Researcher: A lysine on one target helix is touched by both the heavy and light chains of our starting antibody Fv. The target is a restriction endonuclease from an unclassified Methanosarcina, possibly just one domain of it.

Target sequence: MDGYKFEEFMKCVYEDLGYSVYHTPFSGDQGADLILTSKRKTKIAVQVKRYSGKVSNSAVQEVVAAKGFYKCTEGIVVTNSYFTDSAKQLAEANFIDLVDRNELEKLINTIHD

Starting design: VH: EVQLVESGGGLVQPGGSLRLSCAASGFTIENRFMHWVRQSPGKGLEWVARINVGNDSTRYADSVKGRFTISADTSKNTAYLQMNSLRAEDTAIYYCSRGLIKINGELRYWGQGTLVTVSS VL: DIQMTQSPILLSASVGDRVTITCRASQDIRYSLAWYQQRTNGSPRLLIYSATSLQSGVPSRFSGSRSGTDFTLTISSLQPEDIADYYCQQYYKLPFTFGAGTKVEIK

Structure prediction before any mutation:
């Protein structure tokens, strides 16, 4: 599916940034699609949303729960779209990084530098 | 709750050295990009250096390359800027700033700044 | 290096006025542009990222737009607390570069 292809693409992006990346099972619904492990062995939960509309605060809620389940210290929501204001507010309150379409373009461009 | 506190600025003669510290609280620097940006009346805001704390990758402005070294100590949750061979044009307020986990250059959180004066 | 040309240098306006600050990049930077506010004796504060996205906690009277390499920060109704210096910044590629700044004051 296009969503799974986007998750695989994001796995490659984070591997290029120097993370070890675990792609959670497709039916895994604990709120993260990818688990990044840094060189210092810390873990980051990543929720990947391929979406035609704006991503709501529910995605943030999911990744907050995934941090607990996967014992991660950080959480990220990545989309090829944009976030609602309520998603931004909840992410700020819970220290979740949000990566929208424009920031994703910057991230990809930075890898090719 | 997120706070960045710079220290280590002061008056120094040309050719001298200083080490700036950026103590972080309210978040861990471990997977963050940390930046130094300086501000002077003559040149305005100028990006100086970046470290990806997750993999220790560093980048520098050409004006400081070879003289300045950015580093981080995750056990102290602190970033540093070692400044050697200081010149009068290095006189500025030095801010540290936090970026996102990814390589984005928007500077979301800023400290209060620490003044470095390089003068005979 | 990418030059950021910011105008005006000084903007004098009345409370309630719509004010516009512009920034032009010397080459295509896509949406990799941020706007910062700096009040007297304060540190820069992020207002807008990705050219058009409002940072959390920033009043909705602030907005950003892009037309090619021309970028605009708009304050729809100037308030007394908006007296500050404003800077654009490109983060498309290193070195990251800033505009020279715009001082906004109340008549």
């Amino acid at each position: 599916m296009d969503g799974y292809k986007f998750e695989e693409f994001m796995k490659c992006v984070y591997e290029d940034l120097g993370y070890s990346v675990y792609h959670t099972p497709f039916s895994g619904d604990q709120g993260a699609d990818l688990i990044l492990t840094s060189k210092r062995k810390t873990k980051i939960a990543v929720q990947v949303k391929r979406y035609s509309g704006k991503v709501s605060n529910s995605a943030v809620q999911e990744v907050v729960a995934a941090k607990g389940f996967y014992k991660c210290t950080e959480g990220i929501v990545v989309t090829n779209s944009y976030f609602t204001d309520s998603a931004k507010q909840l992410a700020e309150a819970n220290f979740i990084d949000l990566v929208d379409r424009n920031e994703l373009e910057k991230l990809i461009n930075t890898i090719h530098d | 709750e997120v706070q960045l506190v710079e220290s280590g600025g002061g008056l120094v003669q040309p050719g001298g050295s200083l080490r700036l510290s950026c103590a972080a609280s309210g978040f861990t620097i471990e997977n963050r990009f940390m930046h130094w940006v300086r501000q002077s009346p003559g040149k305005g805001l100028e990006w100086v250096a970046r470290i990806n704390v997750g993999n220790d990758s560093t980048r520098y402005a050409d004006s400081v390359k070879g003289r300045f070294t950015i580093s981080a100590d995750t056990s102290k949750n602190t970033a540093y800027l070692q400044m050697n061979s200081l010149r009068a044009e290095d006189t500025a307020i030095y801010y540290c700033s936090r970026g996102l986990i990814k390589i984005n250059g928007e500077l979301r959180y800023w400290g209060q700044g620490t003044l470095v004066t390089v003068s005979s | 290096d990418i030059q950021m040309t910011q105008s005006p240098i000084l903007l004098s306006a009345s409370v309630g006025d719509r004010v516009t600050i512009t920034c032009r990049a010397s080459q295509d930077i896509r949406y990799s542009l941020a706007w910062y506010q700096q009040r007297t004796n304060g540190s820069p504060r992020l207002l807008i990222y990705s050219a058009t996205s409002l940072q959390s906690g920033v009043p909705s009277r602030f907005s950003g737009s892009r037309s090619g390499t021309d970028f605009t920060l708009t304050i729809s109704s100037l308030q007394p607390e908006d007296i500050a210096d404003y800077y654009c910044q490109q983060y498309y590629k290193l070195p990251f570069t800033f505009g020279a700044g715009t001082k906004v004051e109340i008549k």

Modeller: That is Lys106. Numbering runs sequentially along each chain, and residues not marked heavy or light are the target's. Every structure and binding outcome here is a computed prediction, not a measurement. Each candidate is compared with the parent, the best design so far.

Researcher: Take light serine 50 to histidine, in CDR-L2, where the serine rests against Asn102. Is predicted binding stronger or weaker?

Modeller: Much weaker. The complex can no longer be modelled reliably. A ring may be too bulky this close to the helix.

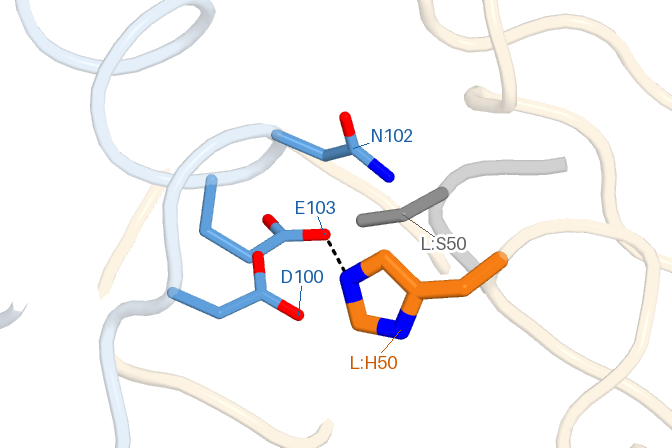
Light serine 50 to histidine near Asp100, Asn102 and Glu103, with the old side chain gray, the new one orange and target residues blue. These views use one predicted model apiece and draw its polar contacts as dashes; some don't hold up in repeat predictions, and the text doesn't count them.

Researcher: Heavy Asn104, in CDR-H3, hydrogen-bonds to Glu103 and lies against Lys106. Is heavy asparagine 104 to lysine an improvement?

Modeller: No, a large predicted regression, with no dependable placement. A positive charge beside Lys106 is probably repelled.

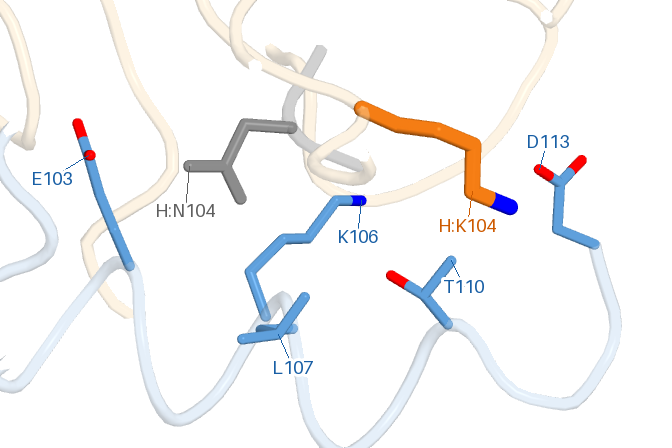
Heavy asparagine 104 to lysine, with Glu103, Lys106 and Leu107.

Researcher: Now combine heavy asparagine 31 to histidine, heavy asparagine 104 to histidine and light tyrosine 31 to glycine. Heavy Asn31 hydrogen-bonds to Thr42 and touches Ile44, heavy Asn104 meets Glu103 and Lys106, and light Tyr31 leans on Asn102. Gain, loss or wash?

Modeller: A large predicted loss, and the binding geometry becomes uncertain. Contacts in separate loops are disturbed together, so no single mutation can be blamed.

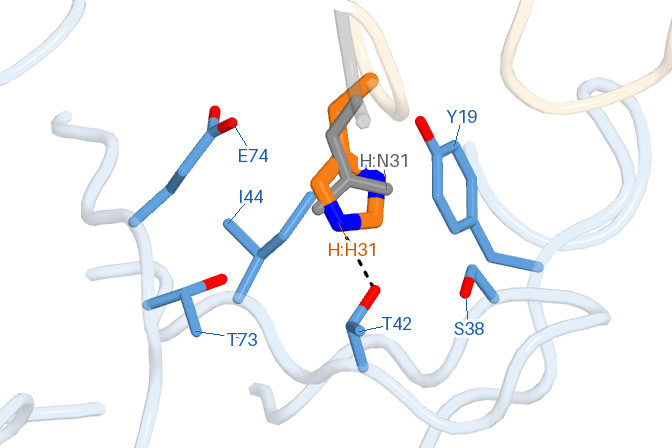
Heavy asparagine 31 to histidine, with Tyr19, Thr42 and Ile44.

Researcher: Light Tyr91, in CDR-L3, packs against Lys106 and hydrogen-bonds to it through the backbone. Is binding worse or better with light tyrosine 91 to leucine?

Modeller: Neither; about unchanged in the prediction, so the parent stays. Leucine only grazes Lys106, and light Tyr92 loses its backbone bond there. Light Ser32 now meets that lysine and heavy Glu30 bonds to Thr42, which may compensate.

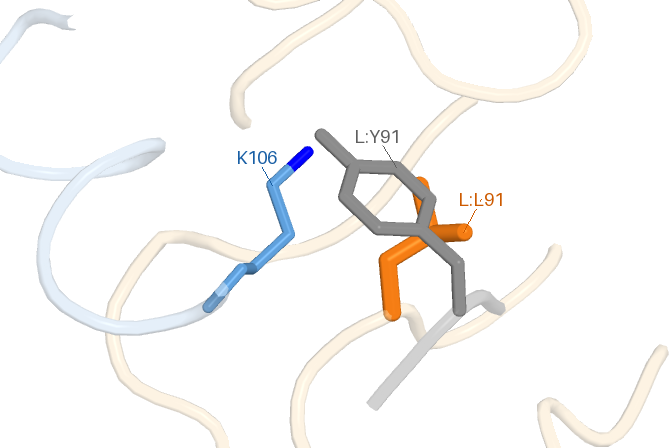
Light tyrosine 91 to leucine, with Lys106.

Researcher: Give me a call on heavy asparagine 31 to glycine, heavy asparagine 104 to histidine and light tyrosine 92 to glycine. The asparagines bond to Thr42 and Glu103 respectively, and the tyrosine makes backbone bonds with Lys106 and Asn109. Keep, cut or indifferent?

Modeller: Cut; predicted binding worsens sharply, and no trustworthy arrangement emerges. Glycines remove side chains and loosen loops, but the histidine could also be responsible.

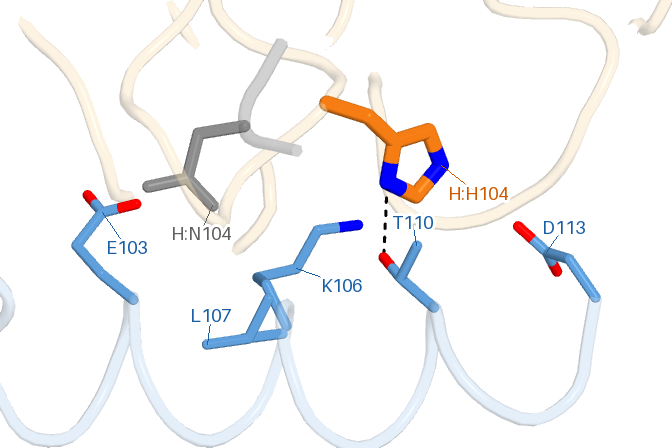
Heavy asparagine 104 to histidine, with Glu103, Lys106 and Leu107.

Researcher: Consider heavy glycine 54 to tyrosine, heavy isoleucine 103 to threonine and light tyrosine 92 to leucine. The glycine, in CDR-H2, brushes Lys39 and Arg40, the isoleucine rests on Leu17, and the tyrosine holds Lys106 and Asn109. Stronger or weaker?

Modeller: Predicted to be far weaker. Without a reliable model of the complex, I cannot separate the mutations' effects.

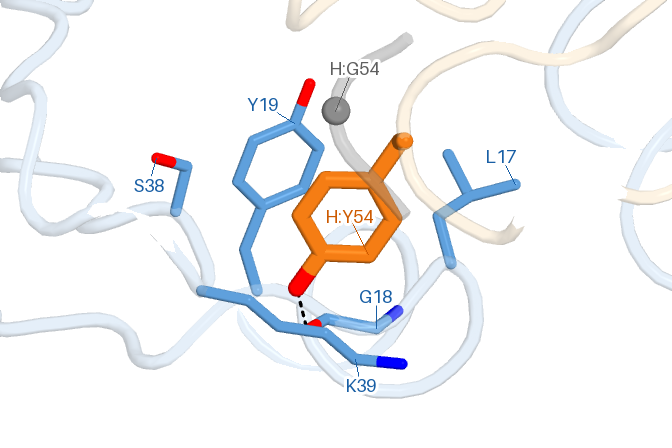
Heavy glycine 54 to tyrosine, with Gly18, Tyr19, Ser38 and Lys39.

Researcher: Heavy Asp56, in CDR-H2, forms a salt bridge with Arg40. Does heavy aspartate 56 to glycine improve binding?

Modeller: No, a predicted regression, with the docking left uncertain. Glycine cannot pair with the arginine, and this parent probably relies on that anchor.

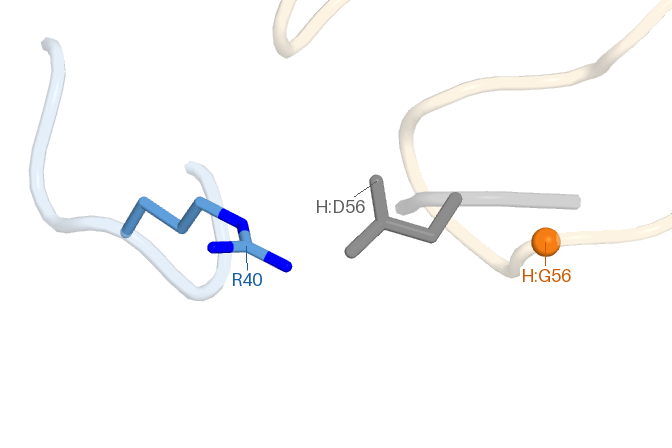
Heavy aspartate 56 to glycine, with Arg40.

Researcher: Heavy leucine 100 to phenylalanine changes a CDR-H3 residue that skims Asp97 and Glu103. Gain, loss or wash?

Modeller: A predicted loss. The ring only brushes Asp97. Heavy Ile103 trades Leu17 for Glu103 and light Tyr92 loses its backbone bond to Asn109, although light Ser56 reaches Glu92. The bulk seems to displace the loop without packing better.

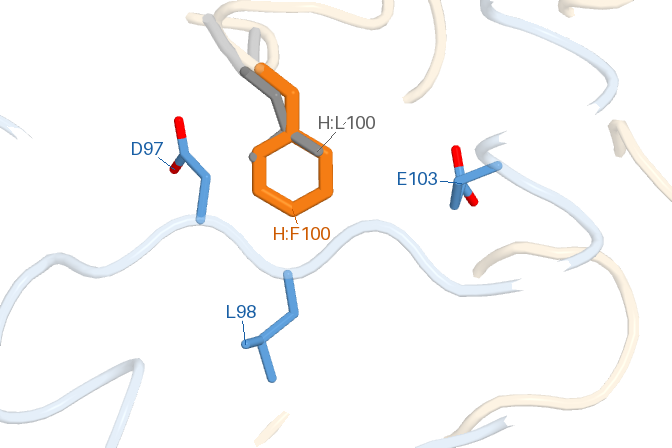
Heavy leucine 100 to phenylalanine, with Asp97, Leu98 and Glu103.

Researcher: This candidate joins heavy glycine 54 to tyrosine, heavy lysine 102 to histidine and heavy isoleucine 103 to threonine. The glycine is at the edge of Lys39 and Arg40, the lysine in CDR-H3 has no lasting contact, and the isoleucine sits on Leu17. Worse or better?

Modeller: Better in the prediction, and this becomes the parent. Heavy Tyr54 lies across Gly18, Tyr19, Ser38 and Lys39 and hydrogen-bonds to the Gly18 backbone. Heavy His102 packs against Tyr14, Leu17 and Tyr19, also bonding to Tyr19, while heavy Thr103 contributes little contact. Heavy Asn31 switches from Thr42 to Tyr19, and the heavy Asp56 salt bridge disappears.

Rings that both pack and hydrogen-bond plausibly suit this partly aromatic patch. The earlier combination shared the tyrosine and threonine, so the histidine, the retained light Tyr92, or both could explain the difference.

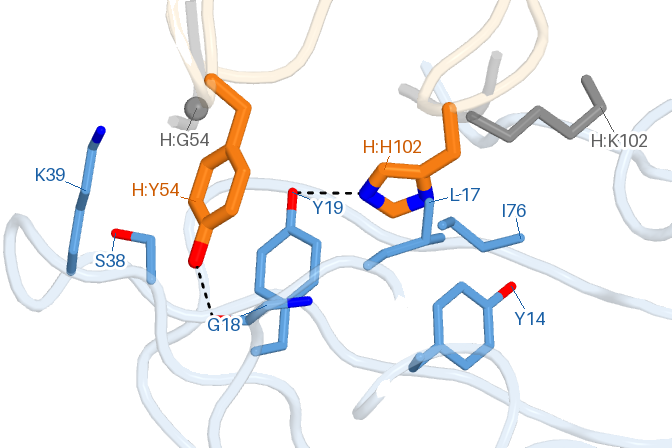
Heavy lysine 102 to histidine and heavy glycine 54 to tyrosine, with Tyr14, Leu17, Gly18, Tyr19 and Lys39.

Researcher: What is your call on heavy arginine 59 to glycine, where the CDR-H2 arginine just reaches Asp113?

Modeller: Indifferent; predicted binding is flat and the parent stays. Glycine makes no persistent contact, heavy Asn31 loses a bond to Glu74, and heavy Tyr109 settles against Glu92. The arginine was probably contributing little.

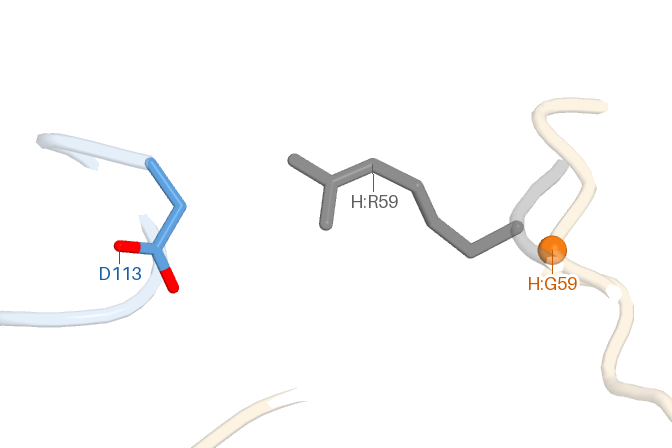
Heavy arginine 59 to glycine, with Asp113.

Researcher: In this parent, heavy Asn104 only grazes Lys106 and Thr110. Is heavy asparagine 104 to aspartate stronger or weaker?

Modeller: Predicted stronger, so it is carried forward. The aspartate makes a backbone hydrogen bond with Lys106, and heavy Tyr54 adds a bond to the Lys39 backbone. A small acid probably complements Lys106, consistent with the poor showing of lysine and the histidine combinations here.

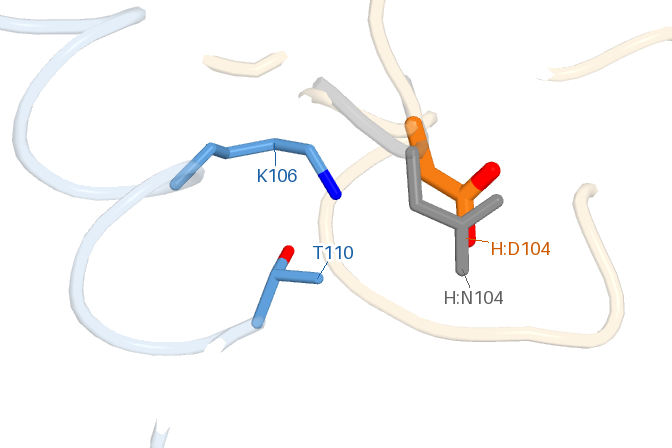
Heavy asparagine 104 to aspartate, with Lys106 and Thr110.

Researcher: Take heavy asparagine 55 to glutamate, heavy tyrosine 109 to arginine and light tyrosine 31 to glutamine. The old residues respectively brush Lys39, hydrogen-bond to Glu92 and rest on Asn102. An improvement?

Modeller: No; predicted binding is neither better nor worse, and the parent stands. The glutamate stays marginal, the glutamine still meets Asn102, and the arginine forms a salt bridge with Glu92. Light Arg30 loses its bridge to Glu105, so the changes may cancel.

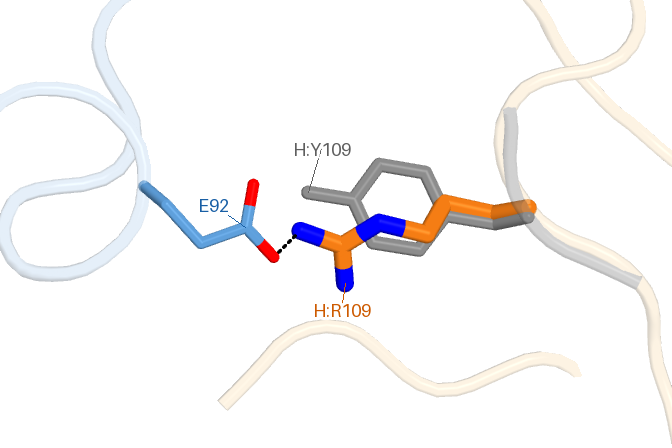
Heavy tyrosine 109 to arginine, with Glu92.

Researcher: Light Tyr91 now hydrogen-bonds to Glu103, besides its backbone bond with Lys106. On this parent, is light tyrosine 91 to leucine a gain, loss or wash?

Modeller: A large predicted loss. Leucine makes neither bond. Heavy His102 leaves Tyr14 and light CDR-L2 loses contact with Lys88, despite new salt bridges to Lys106 and Asp113. The tyrosine's bond to Glu103, absent when this mutation was neutral, may now help orient the interface.

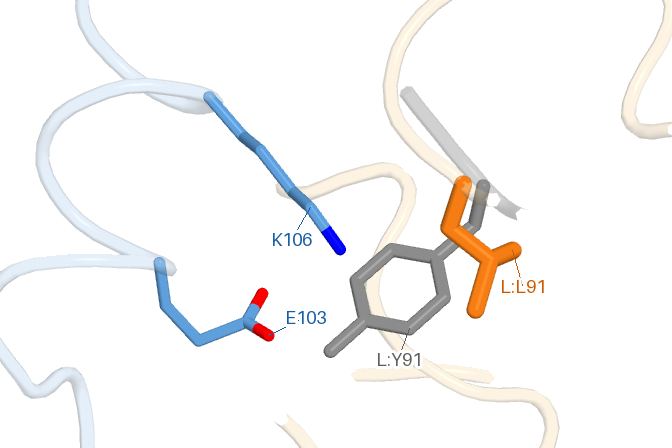
Light tyrosine 91 to leucine, with Glu103 and Lys106.

Researcher: Light Tyr49, in the framework, is in slight contact with Lys88 and Asp100. Worse or better with light tyrosine 49 to leucine?

Modeller: Neither; the prediction is about level, so we retain the tyrosine. Leucine skims Glu103, light Ser53 bonds to Lys88, and heavy Glu106 settles against Glu103. This ring appears dispensable.

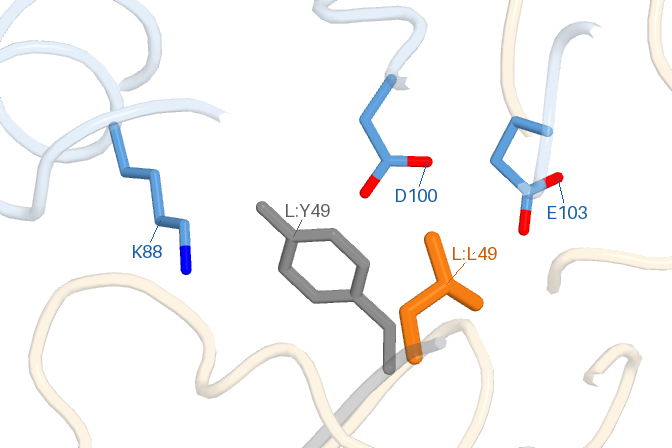
Light tyrosine 49 to leucine, with Lys88, Asp100 and Glu103.

Researcher: Consider heavy phenylalanine 33 to tyrosine, light serine 50 to tyrosine and light tyrosine 91 to tryptophan. The phenylalanine, in CDR-H1, brushes Thr110. Both light residues hydrogen-bond to Glu103, with the serine also touching Asn102 and the tyrosine Lys106. Keep, cut or indifferent?

Modeller: Cut; predicted binding falls a long way. Heavy Tyr33 stays peripheral. The new light-chain rings press against Glu103 without hydrogen-bonding to it, while heavy Leu100 comes off Asp97 and light Tyr31 off Asn102. Crowding and lost bonds are plausible causes, though no mutation is isolated.

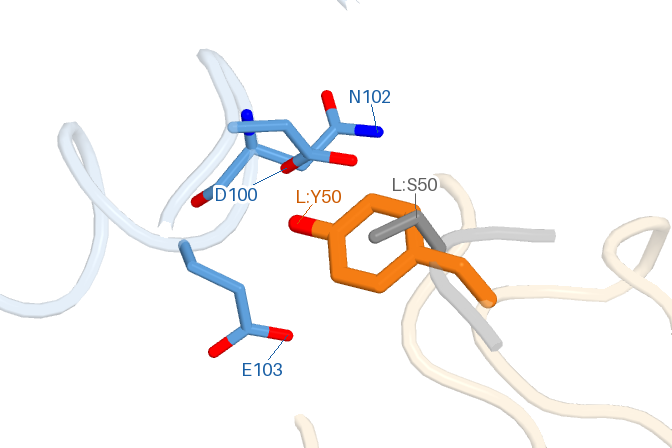
Light serine 50 to tyrosine, with Asp100, Asn102 and Glu103.

Researcher: Heavy Arg32, in CDR-H1, forms salt bridges with Glu74 and Asp97 on the target's strands. Is heavy arginine 32 to tyrosine stronger or weaker?

Modeller: Stronger, as modelled, and it becomes the parent. Tyrosine hydrogen-bonds to both acids and packs against them. Heavy Thr28 gains bonds to Glu74 and heavy Thr74 to Arg40, although heavy Ile101 loses a backbone bond to Asp97. A rigid ring with a polar tip may fit better than a flexible charge.

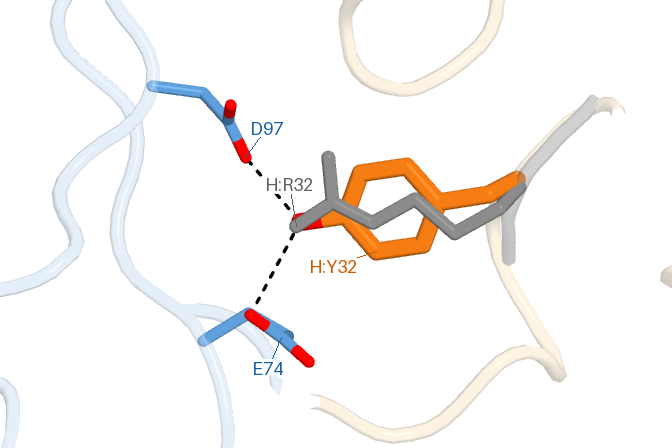
Heavy arginine 32 to tyrosine, with Glu74 and Asp97.

Researcher: Light Phe96, in CDR-L3, has no stable contact with the target. Is light phenylalanine 96 to tryptophan an improvement?

Modeller: No; predicted binding is about equal, and the parent stays. The larger ring just reaches Lys106, probably too lightly to matter.

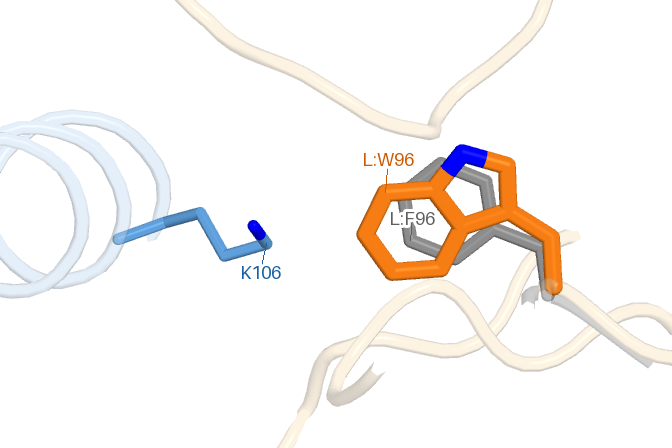
Light phenylalanine 96 to tryptophan, with Lys106.

Researcher: Heavy Tyr32 packs against and bonds to Glu74 and Asp97. Is heavy tyrosine 32 to threonine a gain, loss or wash?

Modeller: A large predicted loss. Threonine holds neither acid, and the supporting side-chain bonds from heavy Thr28 and heavy Thr74 go too. It has a hydroxyl but presumably lacks the reach of tyrosine or arginine.

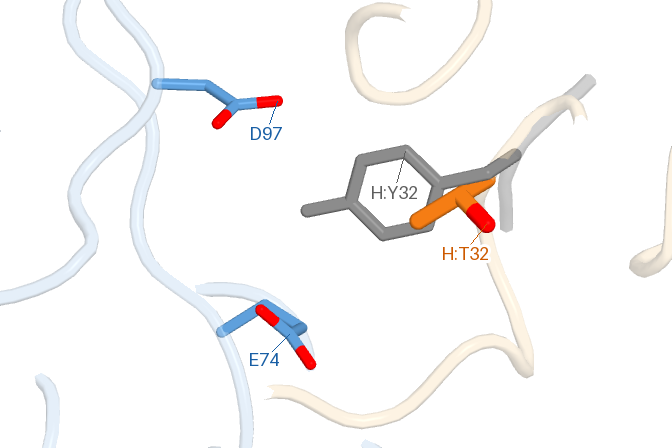
Heavy tyrosine 32 to threonine, with Glu74 and Asp97.

Researcher: Which design is best overall?

Modeller: The one with heavy Tyr32, Tyr54, His102, Thr103 and Asp104 and the original light chain. It is predicted to bind far better than the start, with a confidently modelled interface.

Final design: VH: EVQLVESGGGLVQPGGSLRLSCAASGFTIENYFMHWVRQSPGKGLEWVARINVYNDSTRYADSVKGRFTISADTSKNTAYLQMNSLRAEDTAIYYCSRGLIHTDGELRYWGQGTLVTVSS VL: DIQMTQSPILLSASVGDRVTITCRASQDIRYSLAWYQQRTNGSPRLLIYSATSLQSGVPSRFSGSRSGTDFTLTISSLQPEDIADYYCQQYYKLPFTFGAGTKVEIK

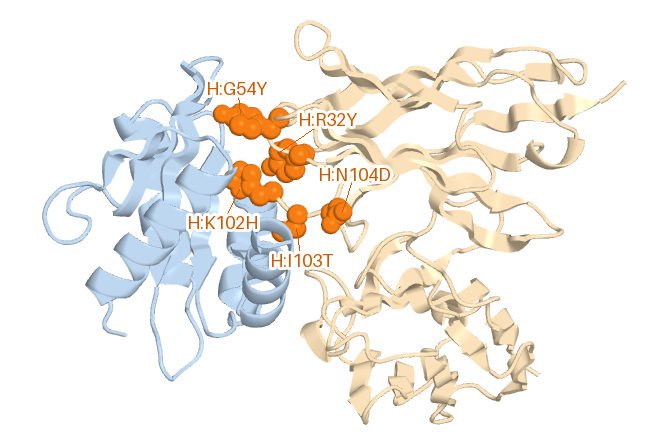
The whole final complex, with the target pale blue, the binder pale orange and side chains that differ from the start as orange spheres.

Researcher: What does this target want from a binder?

Modeller: The predictions favor a long side chain that can hydrogen-bond at heavy 32, best of those tried a tyrosine, against Glu74 and Asp97. They favor polar rings at heavy 54 and 102 around Tyr19, though those arrived together with heavy Thr103. Heavy 104 suits aspartate, which forms a salt bridge with Lys106 in the final model. On that same helix, light Ser50 and Tyr91 supply hydrogen bonds to Glu103.

They disfavor positive charge at heavy 104, a short side chain at heavy 32, rings at light 50 or heavy 100, and replacing light Tyr91 once it bonds to Glu103. Changing marginal contacts at heavy 59, light 49 or light 96 makes little predicted difference.